An arginine juts from a helix of the target, the antibiotic biosynthesis monooxygenase of Leptospira, offering a positive charge to the nanobody built against it. What should we place around it?

Target sequence: MIVIVSSYKVLEEKIEEFKRVSAEMAKESLETEEGVLRLDVLQGDGDAARFLFIEAYKSEAARKKHLETPQFVSWRRAVPEWFSQGSTSIQYLPIQTDLQK

Starting nanobody: QVQLQESGGGLVQTGGSLRLSCKASGRFDFTVDMAWSRQAPGKQREFVASIYVESGRTYYSGSVKGRFTVSRDNAKETVYLQMNDLKPEDSAVYYCAADVFFIEDGEKIYGYYWGRGTQVTVSS

Modelled complex:
Amino acid sequence: MIVIVSSYKVLEEKIEEFKRVSAEMAKESLETEEGVLRLDVLQGDGDAARFLFIEAYKSEAARKKHLETPQFVSWRRAVPEWFSQGSTSIQYLPIQTDLQK
Amino acid sequence: QVQLQESGGGLVQTGGSLRLSCKASGRFDFTVDMAWSRQAPGKQREFVASIYVESGRTYYSGSVKGRFTVSRDNAKETVYLQMNDLKPEDSAVYYCAADVFFIEDGEKIYGYYWGRGTQVTVSS
Repeated sequence: MIVIVSSYKVLEEKIEEFKRVSAEMAKESLETEEGVLRLDVLQGDGDAARFLFIEAYKSEAARKKHLETPQFVSWRRAVPEWFSQGSTSIQYLPIQTDLQK
Repeated sequence: QVQLQESGGGLVQTGGSLRLSCKASGRFDFTVDMAWSRQAPGKQREFVASIYVESGRTYYSGSVKGRFTVSRDNAKETVYLQMNDLKPEDSAVYYCAADVFFIEDGEKIYGYYWGRGTQVTVSS
């Protein structure tokens, strides 16, 4: 199991569209991809343009497969055009998580 | 840091062709995907084409499909955009982007980077 934490900052005029397409991508992936265990889409409480994704995959191979799915590709083609700055994702190994229950 | 360098832009007549290139350089271990975007004056930046490095899978916007081809030379960390049958509406600054993997202070990091762009002008 791997965890990816991704940070984005979005143009103010694209906030609502980013929320909608990101939630749709996350829902589709959770419903259709066995290898996707978590895809939380979080908005900054103090900064509406700041977002954090908490992603959990069965493996690195499961994540690679996710990156080529239709819903992710659709998201990936649109949202980088809305970023106000570069983005960063950091990979973690989970030590304790509810996904191991 | 990772830097992206676009080249190959210029002036071309309607119906002509151009080949853009973009080289990823700096400190990174591998590239996940590379993409081309463009921005015309007074318009929002839009997706053009992308390629996944490992699978070789490509994607195109509807406005360029059948006319543009994205490809990659993995040994050179370079992506190309072959633009055929160019039209005045293709005139824009073309930006390269890449998602790369690297290790920094023991952390596994994916970073998304843009180049500075190259101008393509298609005359009537």

Numbering runs sequentially along each chain, with no antibody scheme. Every structure and binding outcome here is computed, and none is measured.

That arginine is the target's R76, and the nanobody's D33 and D99 begin in salt bridges with it. The site spans charged helices and neighbouring strands, where CDR3 pairs backbone to backbone with the target. We mutate only the nanobody, comparing each candidate with the reference, the best design so far.

## Position 110

What does Y110W, in CDR3, do? Predicted affinity increases. The tyrosine rests on the target's R63 and S89. Tryptophan keeps the backbone hydrogen bond to S89, spreads across the target's I4, E60, R63, K64 and L67, and hydrogen bonds to Q91. Its broader ring probably fills the space between helix and strand better, outweighing losses elsewhere such as the salt bridge from the nanobody's D33. We carry Y110W forward.

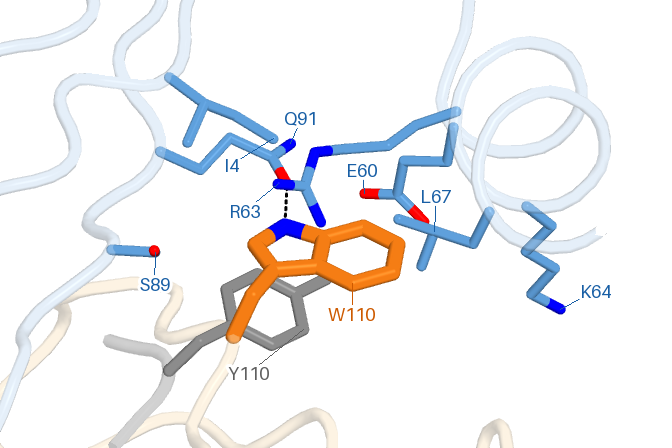
Y110W beside the target's I4, E60, R63, K64, L67, S89 and Q91, with the old side chain gray, the new one orange and target residues blue. Only one of the repeated predictions is pictured each time, with dashes for its possible hydrogen bonds; the description keeps to bonds found in a majority of the models.

## Position 108

How does K108I fare in the same loop? Predicted binding is much weaker. The lysine forms a salt bridge with the target's E60 and lies along Q91, pairing with its backbone. Isoleucine is shorter and uncharged, and the model can no longer place the nanobody reliably, which suggests that the charge pair matters.

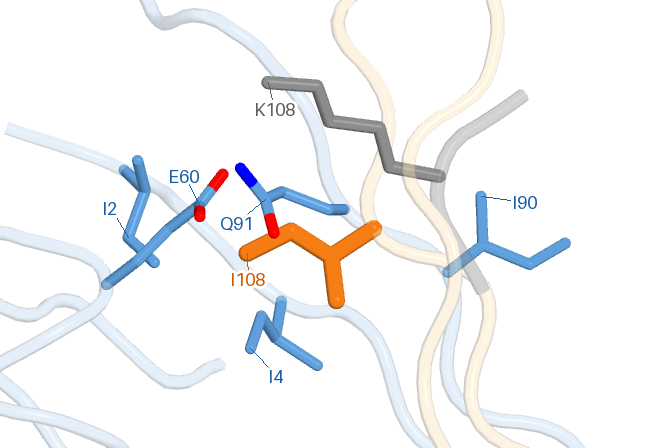
K108I laid onto the earlier pose, near the target's I4, E60 and Q91.

## Positions 54, 109 and 110

Suppose we combine E54D/I109P/W110V, across CDR2 and CDR3? Predicted affinity decreases sharply, and no dependable pose emerges. Aspartate shortens the side chain that reaches the target's K64, proline constrains the backbone beside S89 and I90, and valine removes the broad ring. Any of these could be responsible.

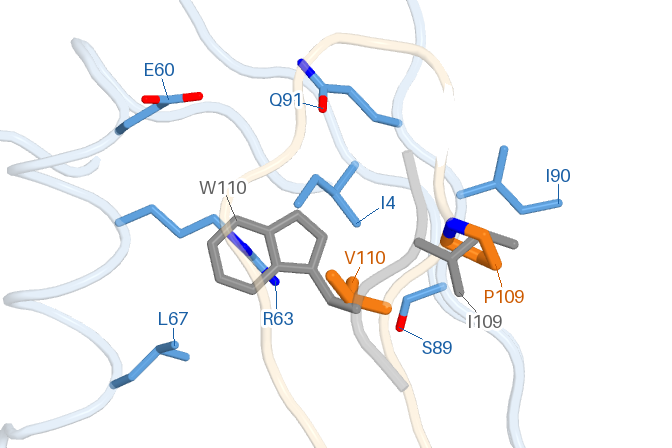
W110V and I109P with the target's I4, E60, R63, L67, S89, I90 and Q91.

## Position 108 with a ring

And K108Y? Here predicted binding is far weaker, with the placement uncertain. Tyrosine has more reach than isoleucine, but neither can form a salt bridge with the target's E60. Together they point to a need for lysine's flexible, positive side chain.

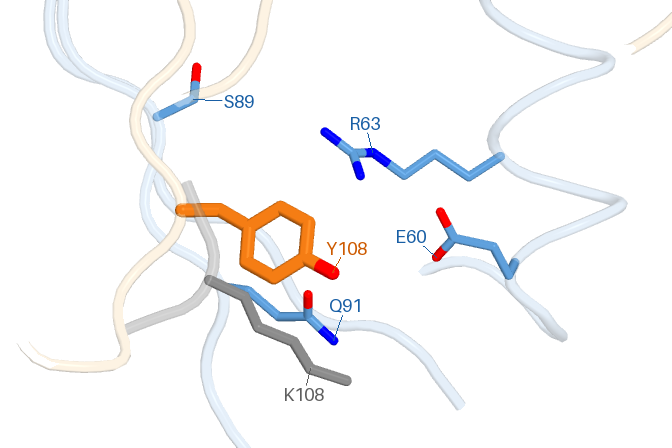
K108Y near the target's E60, R63, S89 and Q91.

## Position 112

What should we expect of Y112E, further along CDR3? A large decrease in predicted affinity follows. The tyrosine lies against the target's R76 and P80. Glutamate might seem a natural partner for arginine, yet the complex cannot be modelled with confidence. The likely lesson is that this spot needs a surface to pack against more than an opposite charge.

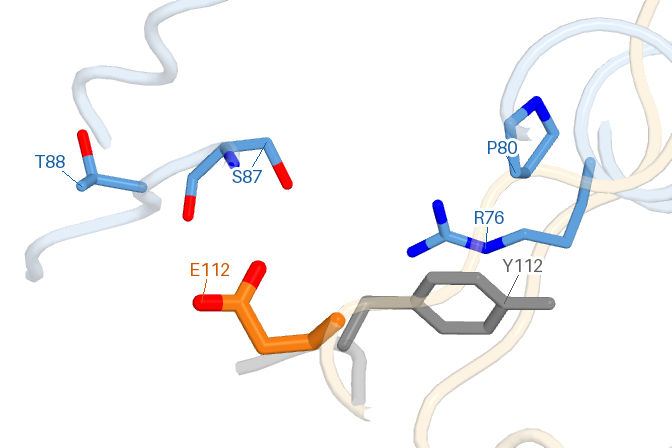
Y112E laid onto the earlier pose, by the target's R76, P80, S87 and T88.

## Positions 30, 99 and 112

Where does F30Y/D99T/Y112R take us? Predicted binding is weaker. In CDR1, residue 30 loses its hold on the target's K64. In CDR3, threonine reduces the salt bridge with the target's R76 to a hydrogen bond, while the new arginine gives up the ring's packing and brings a like charge close to R76. Each is a plausible cost, but we cannot separate them.

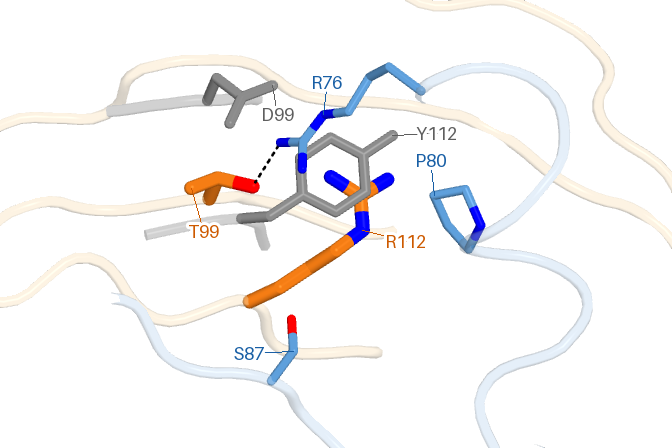
Y112R and D99T with the target's R76, P80 and S87.

## Positions 30, 55 and 112

What about F30E/S55N/Y112E, with a mutation in each CDR? Predicted affinity decreases steeply, leaving no trustworthy pose. The mutations replace the ring on the target's K64, the serine bonded to E68 and the ring on R76 and P80. Since Y112E does comparable damage alone, we learn little about the other two.

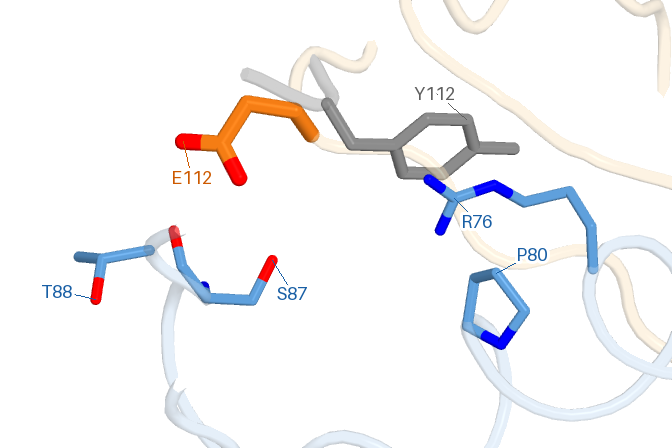
Y112E laid onto the earlier pose, alongside the target's R76, P80, S87 and T88.

## Positions 57 and 107

Now take R57N/E107L, in CDR2 and CDR3: which way does it go? Predicted binding is stronger. Residue 57 only grazes the target's E68, before and after. At 107, glutamate hardly meets the target's I90, whereas leucine settles against it. That hydrophobic pairing is an appealing explanation, though neither mutation is tested alone and other contacts rearrange. This candidate becomes the reference.

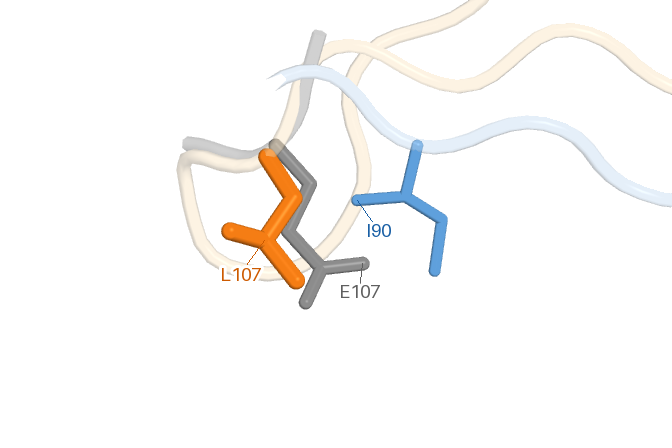
E107L next to the target's I90.

## Position 55

Does S55R, in CDR2, make a difference? Predicted affinity is essentially unchanged. Serine only brushes the target's E68 in this reference, while arginine lies against it and forms a salt bridge. Perhaps the cost of shedding water and fixing a flexible side chain cancels the gain. We keep serine.

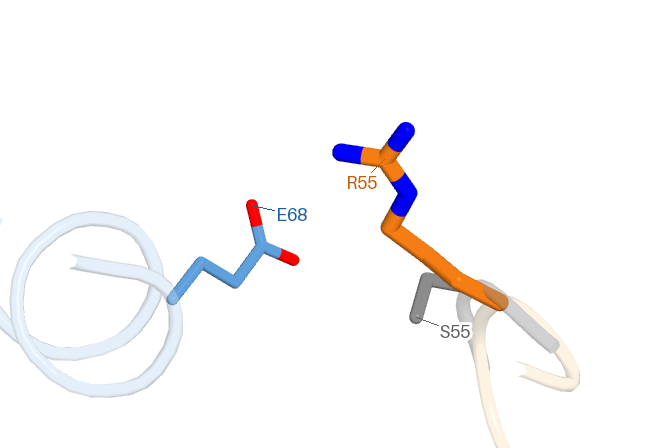
S55R beside the target's E68.

## Position 112 with a branch

How about Y112I? Predicted affinity decreases. In this reference the tyrosine covers the target's R76, P80 and F83. Isoleucine retains R76 and P80 but loses F83, and the nanobody's D99 loses its salt bridge to R76. A compact hydrophobic group seems only a partial substitute for the ring.

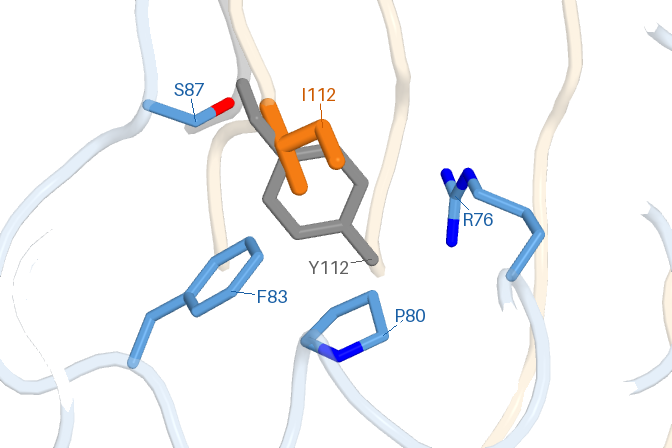
Y112I among the target's R76, P80, F83 and S87.

## Position 55 without a side chain

What happens with S55G? Predicted binding stays about level. The faint contact with the target's E68 disappears, and the nanobody's framework R45 gains a hydrogen bond to the backbone of the target's E81. With arginine and glycine both tolerated, position 55 appears to contribute little. The reference stands.

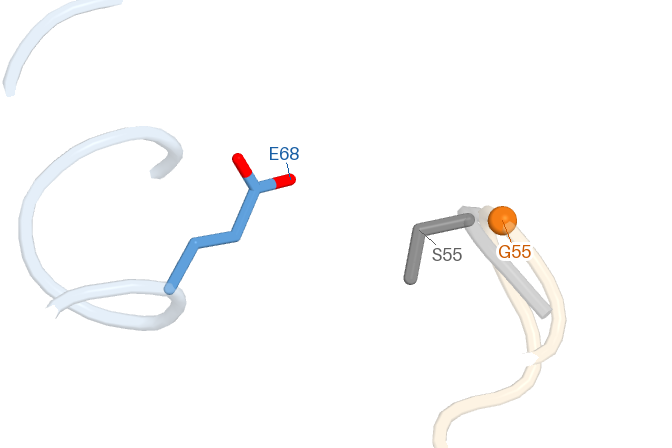
S55G near the target's E68.

## Position 107

What does L107W bring to CDR3? There is no appreciable change in predicted affinity. Tryptophan keeps leucine's contact with the target's I90 and extends to Y92. Covering I90 may be all this position usefully does, so leucine stays.

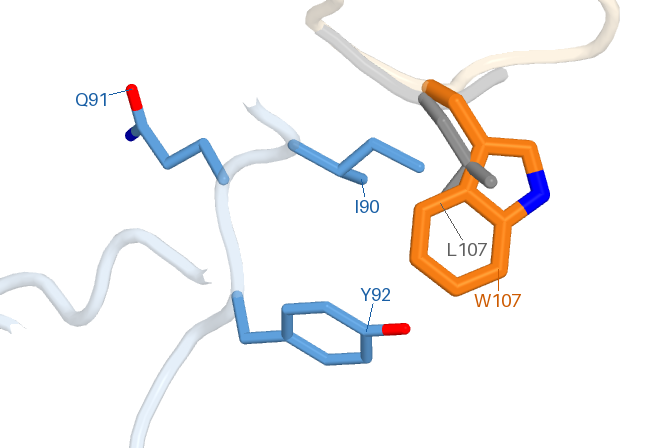
L107W with the target's I90, Q91 and Y92.

## Position 52

Y52F removes a single hydroxyl from CDR2; does it matter? Predicted binding is stronger. In the reference, tyrosine only skims the target's L67, F72, V73 and R76. Phenylalanine sits firmly on L67 and E68, and the nanobody's F30 and V32 regain contact with the target's K64 and L67. Without a polar tip to accommodate, the ring probably seats more easily on the helix. Y52F joins the reference.

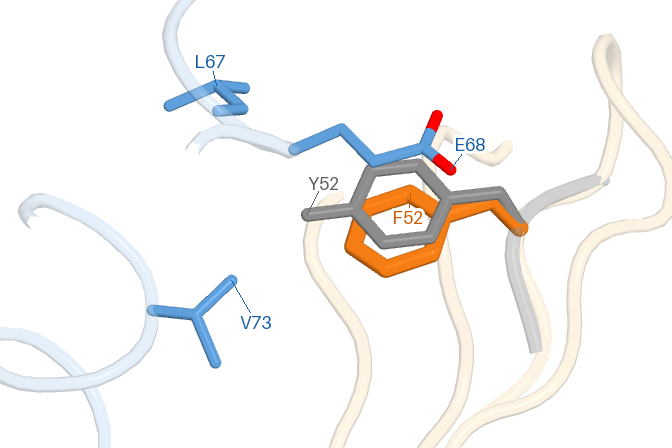
Y52F by the target's L67, E68 and V73, with the old binder laid onto the new pose.

## Positions 57 and 101

What follows from N57D/F101V, in CDR2 and CDR3? Predicted affinity decreases greatly, and the model finds no convincing arrangement. N57 now hydrogen bonds to the target's E68, so aspartate would set one acid against another. F101 scarcely contacts the target's E60 and Q91 but may support its own loop. Either mutation, or both, could be the cause.

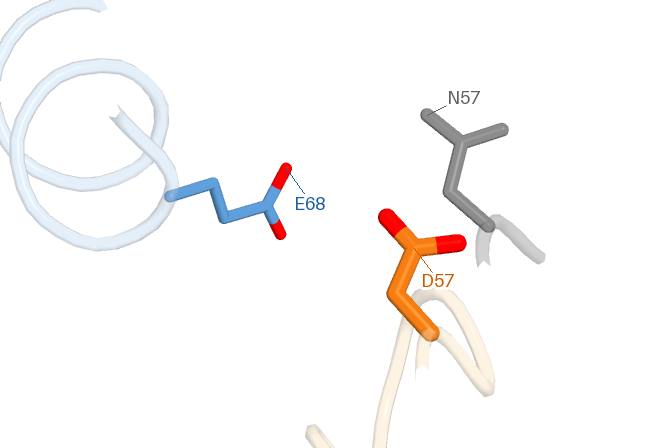
N57D beside the target's E68.

## Positions 52, 55 and 112

How does F52L/S55K/Y112F compare? Predicted binding is weaker. The pose shifts, and leucine lacks the ring's contact with the target's L67 and E68. Lysine forms a salt bridge with E68, while F112 still covers the target's R76 and P80 and adds F83. The lost packing at 52 is the natural suspect, although this combination cannot prove it.

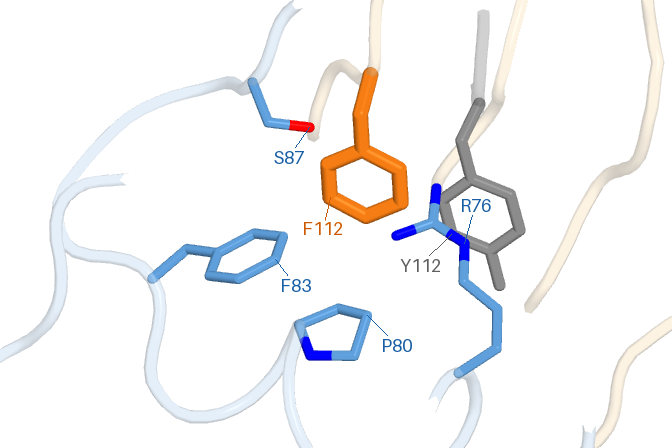
Y112F with the target's R76, P80, F83 and S87.

## Positions 29, 33 and 34

What of D29I/D33A/M34F, all in CDR1? Predicted affinity increases. None of these residues holds a steady contact with the target in either the reference or the candidate, so the contacts do not explain the result. An effect on the loop's shape is possible, but that is conjecture. All three are carried forward.

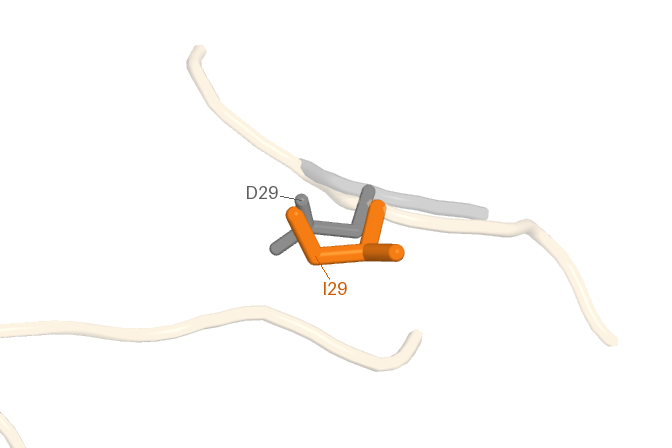
D29I, with no target residue close enough to be drawn.

## Positions 30, 59 and 112

And if we make F30W/Y59K/Y112E? Predicted binding is very much weaker, with no reliable pose to inspect. The mutations alter the ring on the target's K64, remove a CDR2 tyrosine that touches and hydrogen bonds to E68, and strip the ring from R76 and P80. Y112E could account for the outcome by itself, so the others remain unjudged.

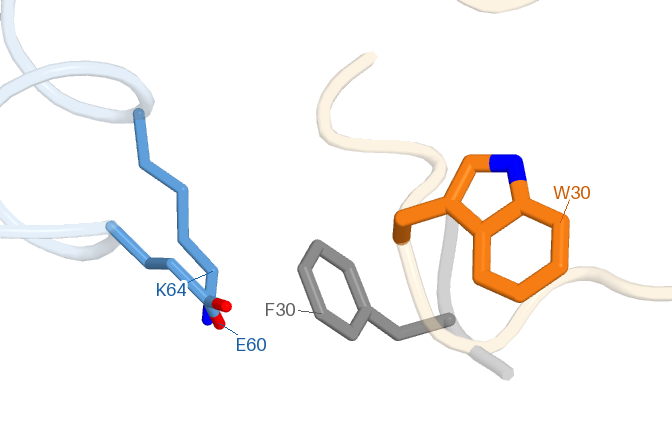
F30W laid onto the earlier pose, near the target's E60 and K64.

## What the target wants

The best design carries D29I/D33A/M34F/Y52F/R57N/E107L/Y110W. Its predicted binding is far stronger than that of the start, and its interface is modelled with confidence.

Final nanobody: QVQLQESGGGLVQTGGSLRLSCKASGRFIFTVAFAWSRQAPGKQREFVASIFVESGNTYYSGSVKGRFTVSRDNAKETVYLQMNDLKPEDSAVYYCAADVFFIEDGLKIWGYYWGRGTQVTVSS

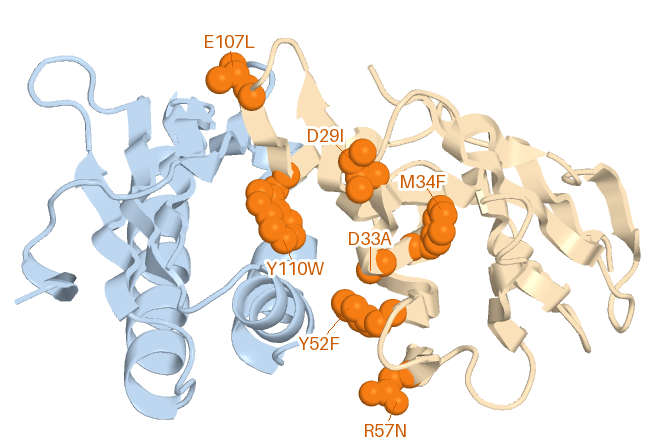
The final complex, with the target pale blue, the nanobody pale orange and side chains that differ from the start as orange spheres.

The predictions favor a CDR3 that pairs with the target's strand and presents three side chains: lysine at 108 for the target's E60, tryptophan at 110 between I4 and the helix bearing L67, and tyrosine at 112 across R76 and P80. In CDR2, they favor phenylalanine at 52 against the target's L67 and E68.

With less direct evidence, they favor a hydrophobic residue at 107 on the target's I90, acids at 54 and 99 for K64 and R76, and neutral hydrogen bond donors at 57 and 59 for E68. The nanobody's F30 and V32, with framework residues R45, F47 and W114, complete the modelled interface, and the CDR1 mutations are favored only as a group.

They argue against trading away the lysine at 108 or the ring at 112, above all for glutamate at 112, and cast suspicion on an acid at 57. Extra charge at 55 and extra bulk at 107 bring no predicted gain.